# Substitutions in a minibinder against a DUF892 family protein

The starting design is an 83-residue minibinder that lays its second and third helices against a mostly helical site on its target, a DUF892 family protein from Thermoleophilia.

Target sequence: MARRPIDSYLNDHLAGATLGCDLAEHIRSMNEGTPLGEVMASVAAEIEKDRDTLRQLMQRLEISENRVKRAGGWVAEKVSRVKFSGLSSGEPELGTFMALEGLSLGIEGKADLWRALAQVTDEFAPVAALDLDELIARAESQRSVVERERMACARRALADS

Starting binder sequence: SSPEEQELRDIYNQFAAVAAQGEVSQSVLNQYLDIFEKKEPLFNKEFDRYPDIMQKIIAHVAKAVEMGEELEREEDEAEAAAQ

Predicted structure:
């Protein structure tokens, strides 16, 4: 089976999406019982839905998940969590702020995925079948929510260290 | 120790046994990945409760990732040389 550039690109993004799901769930669990925790539960569910969309696209393109990239994404998330956990023990507001920043950047990466795919709809029928405008709008909405939460805690995270 | 901590230590020992084979090969990589994929839900669930053993497990999974990247580079180089 010939390896296409889109195979590698989508696998990198699938690994990133798994990292995003895990990060959003981590923020949710550390903030359980608070408004931030409820917001992160909603964001995590939306990210999982978009990851499922990507998996379905990959299935229709006959692209199997790369096991090494999946494991790499898991490692990257856990290494980041150890770093954020150390901040949270001494500077919990900074830890939350940094985790929200990582999630915000990851969601923008998802928007970049959909925008890139919009340039190749004529090459891949399964890509053309996606509502890419809606997927981009979903990513923008998810990031807007995360940015609002990040800004809400920025003064506490940065001014009081 | 708790039953969950002992289970994590048993899994760490499984990774250590794979590492003891001392070779970079698809067979060794697959052994790492099979353990990881089977136990990933447990790792996610217990990560925050047992940081010491989880750091050791992360190190093994990272080693598997490095092995996988090395094997992929070797395959890409071999394909390029054949063209």
């Amino acid at each position: 089976m010939a390896r296409r550039p889109i195979d590698s690109y989508l696998n990198d993004h699938l690994a990133g999406a798994t990292l995003g799901c895990d990060l959003a769930e981590h923020i949710r669990s550390m903030n359980e019982g608070t408004p931030l925790g409820e917001v992160m539960a909603s964001v995590a569910a939306e990210i999982e839905k978009d990851r499922d969309t990507l998996r379905q696209l990959m299935q229709r393109l006959e692209i199997s998940e790369n096991r090494v990239k999946r494991a790499g994404g898991w490692v990257a998330e856990k290494v980041s969590r150890v770093k954020f956990s150390g901040l949270s023990s001494g500077e919990p507001e900074l830890g939350t702020f940094m985790a929200l920043e990582g999630l915000s950047l990851g969601i923008e990466g998802k928007a970049d995925l959909w925008r890139a795919l919009a340039q190749v709809t004529d090459e891949f029928a399964p890509v053309a079948a996606l509502d890419l405008d809606e997927l981009i709008a979903r990513a923008e909405s998810q990031r807007s929510v995360v940015e609002r939460e990040r800004m809400a805690c920025a003064r506490r995270a940065l001014a009081d260290s | 120790s708790s039953p969950e901590e002992q289970e994590l230590r048993d899994i760490y020992n499984q990774f250590a046994a794979v590492a003891a084979q001392g070779e970079v090969s698809q067979s060794v990589l697959n052994q790492y990945l099979d353990i990881f994929e089977k136990k990933e839900p447990l790792f996610n669930k217990e990560f925050d409760r047992y940081p010491d053993i989880m750091q050791k497990i992360i190190a093994h999974v990272a080693k598997a990732v490095e092995m996988g990247e090395e094997l992929e580079r070797e395959e890409d180089e071999a394909e390029a040389a054949a063209q």

The binder's Phe36, Phe43, Met54, Ile58 and Val61 gather around the target's Trp74, while acidic binder residues pair with the target's Arg3, Arg67 and Arg70. All structures and binding effects described here are computed predictions, and none has been measured. Each variant is compared with its parent, the best design up to that point, and every substitution is in the binder.

## Glutamate 75 to isoleucine

Glu75, on helix 3, forms a salt bridge with the target's Arg3. With isoleucine here, predicted binding is essentially unchanged, and the parent stays. Ile75 has no lasting target contact, so this bridge to a loop appears to be worth little.

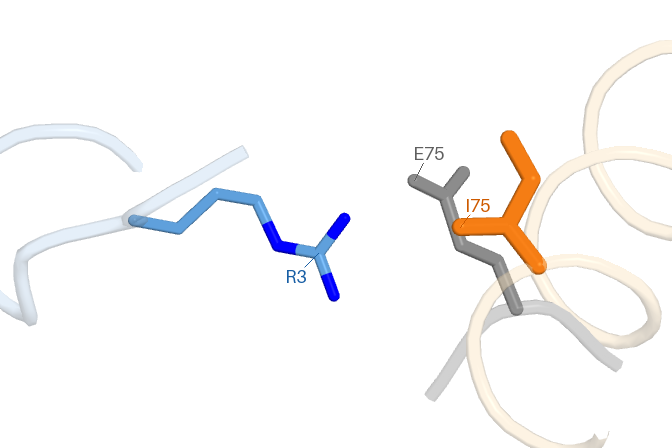
Glutamate 75 to isoleucine near the target's Arg3, with the old side chain gray, the new one orange and target residues blue. Each close-up shows one of several predicted models, with close polar atoms joined by dashes; the text goes by what most predictions agree on, which may be fewer bonds.

## Glutamate 40 to arginine, alanine 62 to asparagine

Glu40, on helix 2, rests against the target's Trp74 and pairs with Arg70, but lies close to the similarly charged Asp22. Ala62, on helix 3, touches the target's Val75. The double variant is expected to be a stronger binder and becomes the parent.

Arg40 keeps the Trp74 contact and bridges to Asp22, although it nears the target's Arg51. Asn62 still touches Val75. The binder's Asn44 gains a hydrogen bond to Asp22, and its Glu37 switches from Arg67 to Arg70. Turning repulsion into attraction is a plausible cause, but this variant cannot separate the two substitutions.

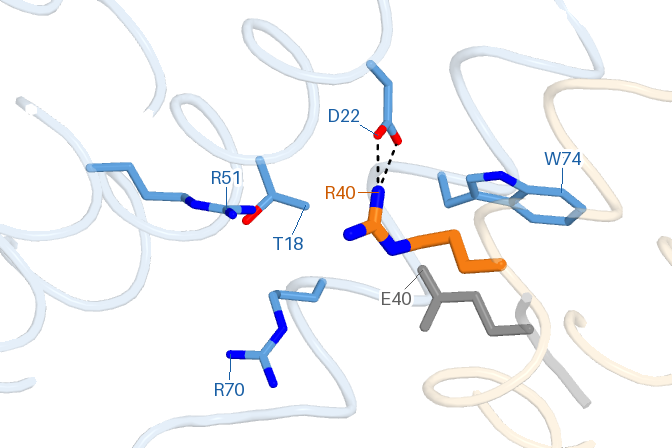
Glutamate 40 to arginine, with the target's Thr18, Asp22, Arg51, Arg70 and Trp74.

## Serine 27 to glutamate

Ser27 sits on helix 2 without a steady target contact. Glutamate makes no appreciable difference to predicted binding and is not kept. It too finds no partner, which probably explains the indifference.

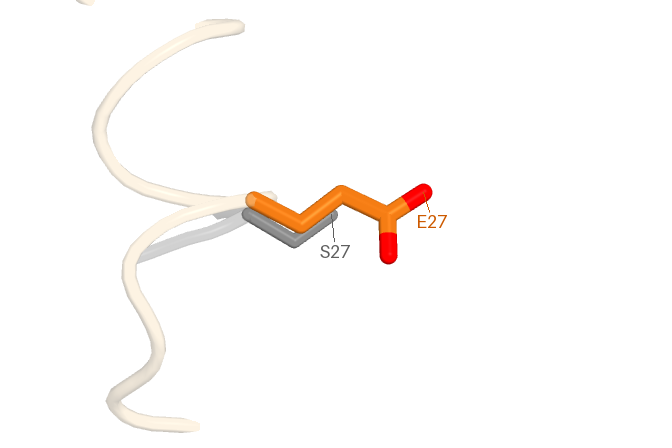
Serine 27 to glutamate, with no target residue near enough to draw.

## Aspartate 34 to glycine, asparagine 44 to phenylalanine

On helix 2, Asp34 pairs with the target's Arg67, and Asn44 hydrogen-bonds to the target's Asp22, Trp74 and Lys78. Together the substitutions are predicted to destabilize the complex greatly, so the parent stands.

Gly34 only grazes Arg67. Phe44 leans against Asp22, His26 and Lys78, but its ring cannot replace the hydrogen bonds. A salt bridge gained between the binder's Glu75 and the target's Arg3 does not compensate. Either polar loss could be responsible, as could glycine's tendency to loosen a helix.

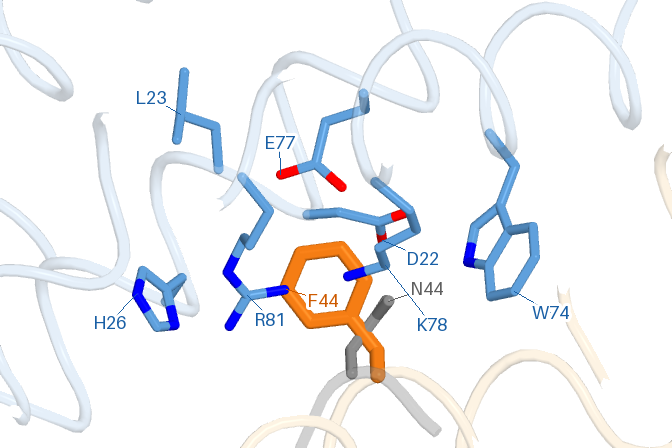
Asparagine 44 to phenylalanine, with target residues including Asp22, His26, Trp74 and Lys78.

## Lysine 39 to tyrosine

Lys39, on helix 2, makes no lasting contact with the target. Tyrosine is predicted to strengthen binding, and this variant becomes the parent.

Tyr39 has no steady target contact either. Elsewhere, the binder's Glu79 gains a hydrogen bond to the backbone of the target's Met1, and Arg40 is no longer close to the target's Arg51. The benefit may be indirect, as no contact of the tyrosine explains it.

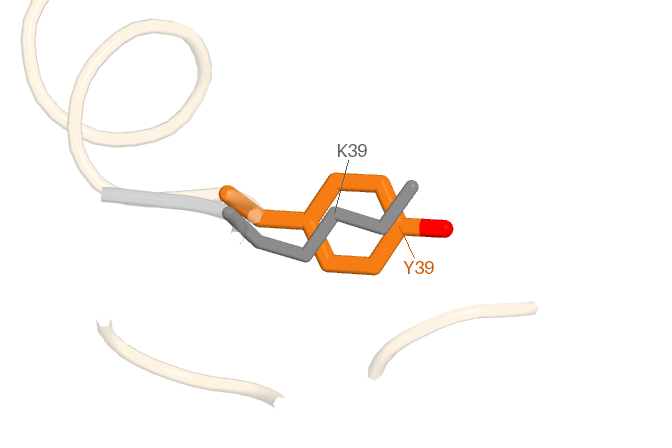
Lysine 39 to tyrosine, with no target residue within drawing range.

## Leucine 33 to valine, glutamate 37 to aspartate

Leu33 and Glu37, a turn apart on helix 2, both lie against the target's Arg67, and Glu37 also pairs with Arg70. This variant is expected to be a much weaker binder and is dropped.

Val33 still touches Arg67 and adds a backbone hydrogen bond to it, while Asp37 bridges to both arginines. The binder's Glu79 loses its bond to the target's Met1. These contacts hardly explain so large a loss, though both new residues are shorter and less suited to a helix.

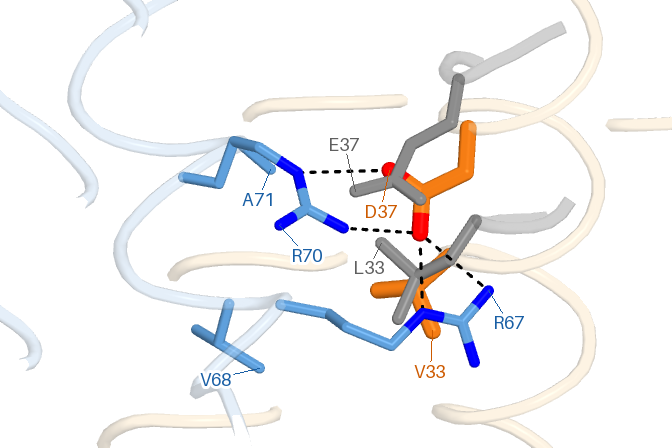
Leucine 33 to valine and glutamate 37 to aspartate, with the target's Arg67, Val68, Arg70 and Ala71.

## Glutamate 69 to glutamine

Glu69, on helix 3, just brushes the target's Val68. The substitution is predicted to weaken binding and is not kept. Gln69 brushes Val68 in the same way, so contacts offer no explanation. The negative charge might help at longer range, since this target surface is rich in arginine.

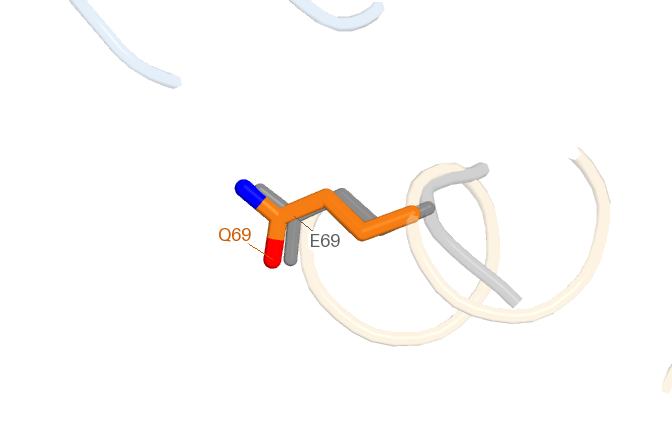
Glutamate 69 to glutamine, with no target residue close enough to show.

## Arginine 40 to valine

Arg40 pairs with the target's Asp22 and lies against Trp74. Valine is predicted to destabilize the complex severely, and arginine stays. Val40 still touches Trp74, but the salt bridge disappears, along with the hydrogen bond from the binder's Asn44 to Asp22. Nonpolar contact alone seems insufficient here.

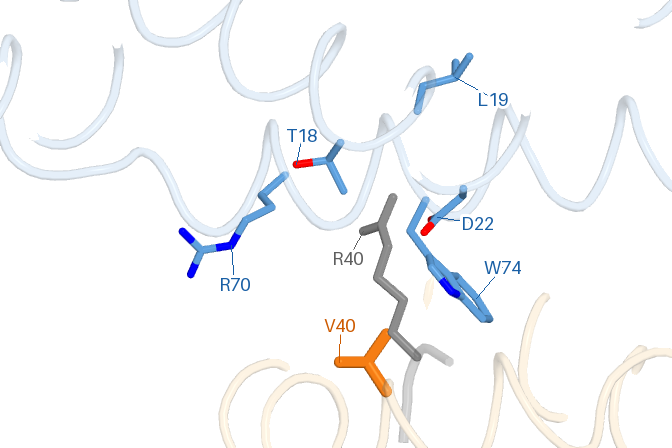
Arginine 40 to valine, with the target's Thr18, Leu19, Asp22, Arg70 and Trp74.

## Aspartate 34 to glycine, phenylalanine 47 to methionine

Asp34 bridges to the target's Arg67, while Phe47, further along helix 2, covers the target's Lys78 and Arg81. A much weaker binder is expected from this pair, which is discarded.

Gly34 gives up the bridge, and Met47 retains only Lys78. Both variants containing Gly34 fare badly, which casts suspicion on it without isolating its effect.

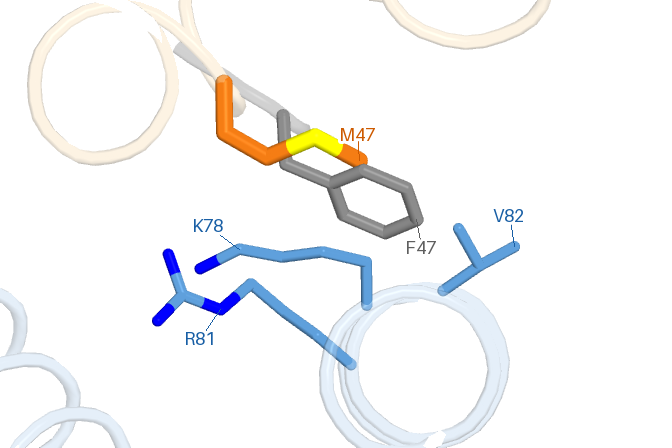
Phenylalanine 47 to methionine, with the target's Lys78, Arg81 and Val82.

## Glutamate 79 to isoleucine

Glu79, late in helix 3, touches the target's Met1 and hydrogen-bonds to its backbone. Predicted binding stays about level with isoleucine, and the parent is retained. Ile79 loses both contacts, suggesting that they contribute little and are unlikely to explain the gain with Tyr39.

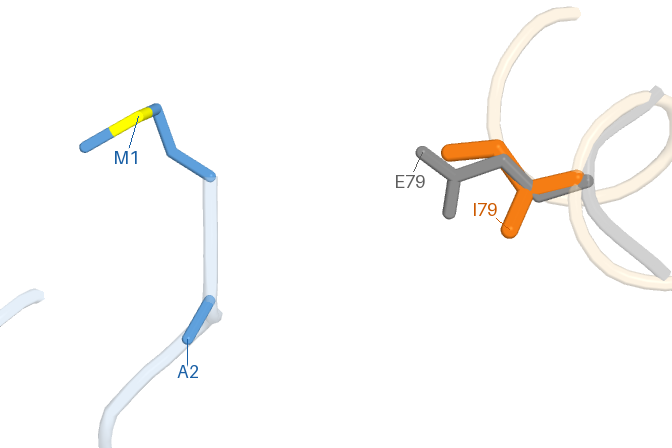
Glutamate 79 to isoleucine, with the target's Met1 and Ala2.

## Phenylalanine 47 to leucine

Phe47 lies across the target's Lys78 and Arg81. The leucine variant is expected to bind about as well as the parent, which it does not replace.

Leu47 keeps only Lys78. Also lost are the binder's Met54 contact with Trp74, its Ile58 contact with Lys78 and its Glu79 bond to Met1. An aromatic ring thus seems unnecessary at position 47.

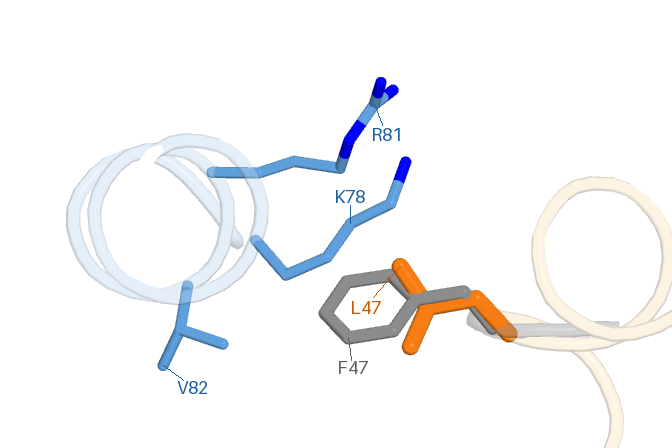
Phenylalanine 47 to leucine, with the target's Lys78, Arg81 and Val82.

## Aspartate 34 to asparagine, arginine 40 to glutamate

Asp34 and Arg40 form salt bridges with the target's Arg67 and Asp22, respectively. Changing both is predicted to weaken binding sharply, and neither change is kept.

Asn34 holds Arg67 by a hydrogen bond only. Glu40 touches Trp74 and pairs with Arg70, but places negative charge beside Asp22. The binder's Glu37 loses Arg70, and its Asn44 loses Asp22. The charge clash is a likely contributor, though Asn34 may share the cost.

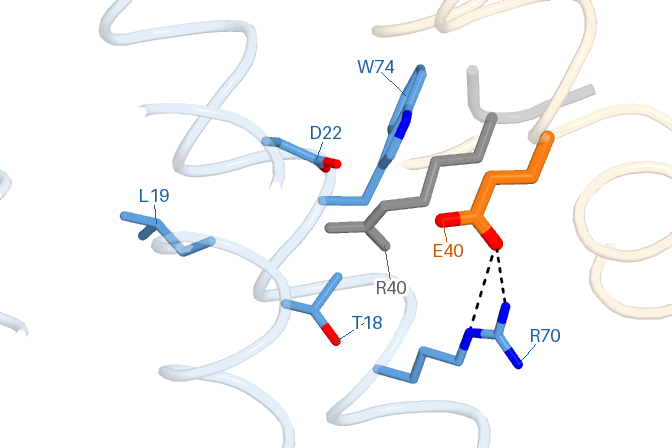
Arginine 40 to glutamate, with the target's Thr18, Leu19, Asp22, Arg70 and Trp74.

## Leucine 33 to tryptophan

Leu33 rests against the target's Arg67. Tryptophan is predicted to destabilize the complex markedly, so leucine remains.

Trp33 touches Arg67, Val68 and Ala71 and makes a backbone hydrogen bond to Arg67. However, the binder's Leu29 loses Val68, and its Glu79 loses Met1. The bulky ring may disturb the fit of its neighbors despite reaching more of the target.

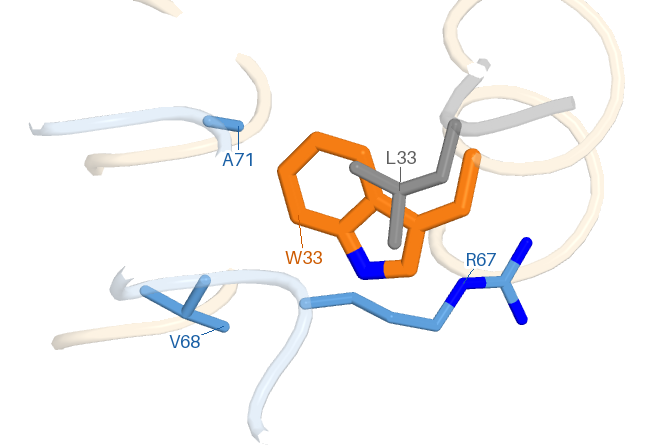
Leucine 33 to tryptophan, with the target's Arg67, Val68 and Ala71.

## Phenylalanine 47 to leucine, aspartate 76 to glutamate

Phe47 contacts the target's Lys78 and Arg81, whereas Asp76, on helix 3, has no steady partner in this parent. Little change in binding is predicted, and the parent stays.

Leu47 again keeps only Lys78, and Glu76 remains unengaged. The binder's Met54 and Glu79 lose Trp74 and Met1, respectively, apparently at little cost, as with Leu47 alone.

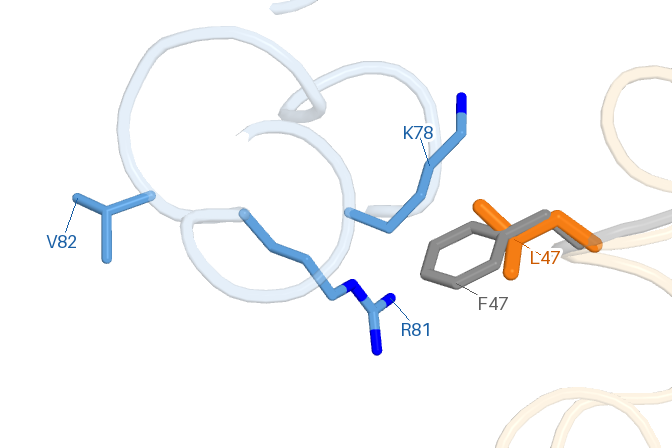
Phenylalanine 47 to leucine, shown beside the target's Lys78, Arg81 and Val82.

## Glutamate 69 to serine, glutamate 75 to glutamine

Glu69 grazes the target's Val68, and Glu75 now hydrogen-bonds to the backbone of the target's Met1. This variant is expected to be a far weaker binder and is set aside.

Ser69 has no steady contact, Gln75 only skims the target's Arg3, and the binder's Glu79 releases Met1. These small changes explain the loss poorly. The earlier single substitutions point toward position 69, but removing two negative charges together may also matter.

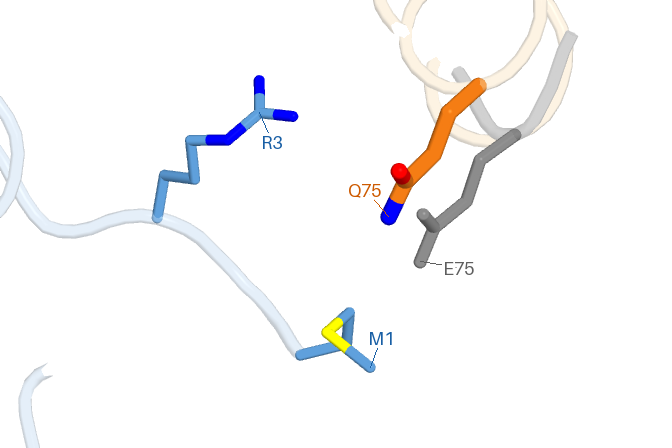
Glutamate 75 to glutamine, with the target's Met1 and Arg3.

## Arginine 40 to glutamate

Arg40 bridges to the target's Asp22 and lies against Trp74. Glutamate alone is predicted to weaken binding greatly and is not adopted.

Glu40 keeps Trp74 and pairs with Arg70, which the binder's Glu37 loses, but again sits beside Asp22. Because Asn62 and Asp34 are untouched, this variant isolates position 40 and supports the inference that Asp22 needs a positive partner.

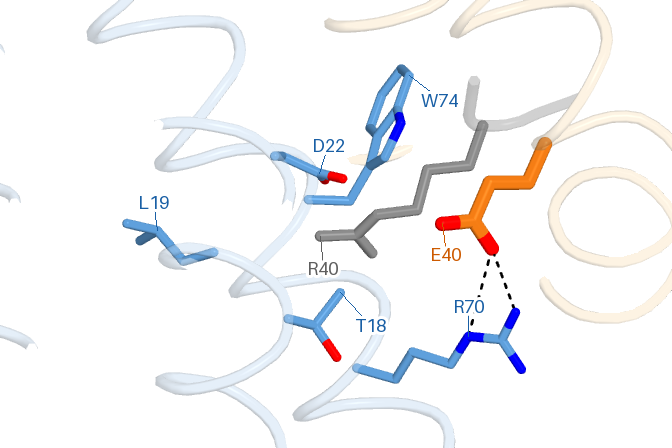
Arginine 40 to glutamate, shown among the target's Thr18, Leu19, Asp22, Arg70 and Trp74.

## Glutamate 75 to aspartate

Glu75 hydrogen-bonds to the backbone of the target's Met1. Aspartate leaves predicted binding much the same, and the parent stands. The shorter Asp75 makes no steady contact, and the binder's Glu79 also lets go of Met1, again suggesting that this loop offers little grip.

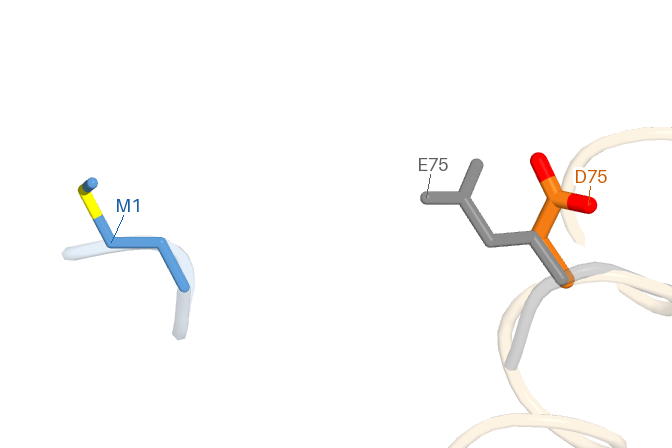
Glutamate 75 to aspartate, with the target's Met1.

## The best design and what the target wants

The best design carries lysine 39 to tyrosine, glutamate 40 to arginine and alanine 62 to asparagine. It is expected to be a much stronger binder than the starting design, and its interface is modelled with confidence.

Final binder sequence: SSPEEQELRDIYNQFAAVAAQGEVSQSVLNQYLDIFEKYRPLFNKEFDRYPDIMQKIIAHVNKAVEMGEELEREEDEAEAAAQ

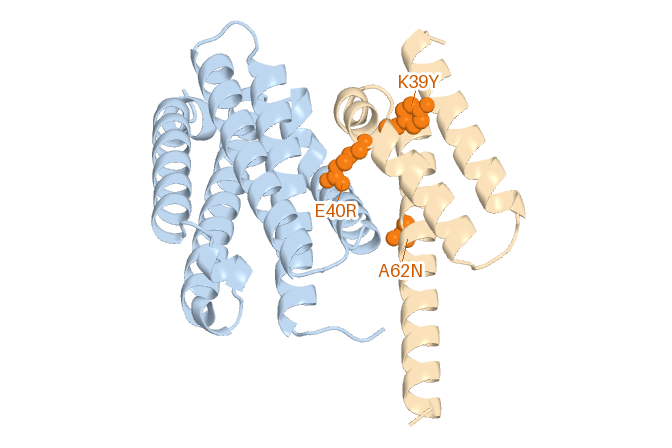
The final complex, with the target pale blue, the binder pale orange and the side chains that differ from the start as orange spheres.

The modelled interface centers on a nonpolar cradle for the target's Trp74, made by the binder's Phe36, Phe43, Met54, Ile58 and Val61, none of which is varied here. Beside it, the predictions most clearly favor a long, positive side chain at binder position 40, facing the target's Asp22. Arginine suits it, while glutamate and valine are costly.

The predictions also favor leucine over bulky tryptophan at binder position 33 and, for reasons the contacts leave unclear, tyrosine at 39 and glutamate at 69. Acids at 34 and 37, facing the target's Arg67 and Arg70, and a hydrogen-bonding asparagine at 44 appear worth keeping, although each is changed only in combination. Asn62 has no demonstrated benefit of its own. Binder position 47 accepts phenylalanine or leucine, and positions 27, 75, 76 and 79 can tolerate change. Above all, the predictions favor preserving the charge pairing along helix 2 and avoiding an acid next to the target's Asp22.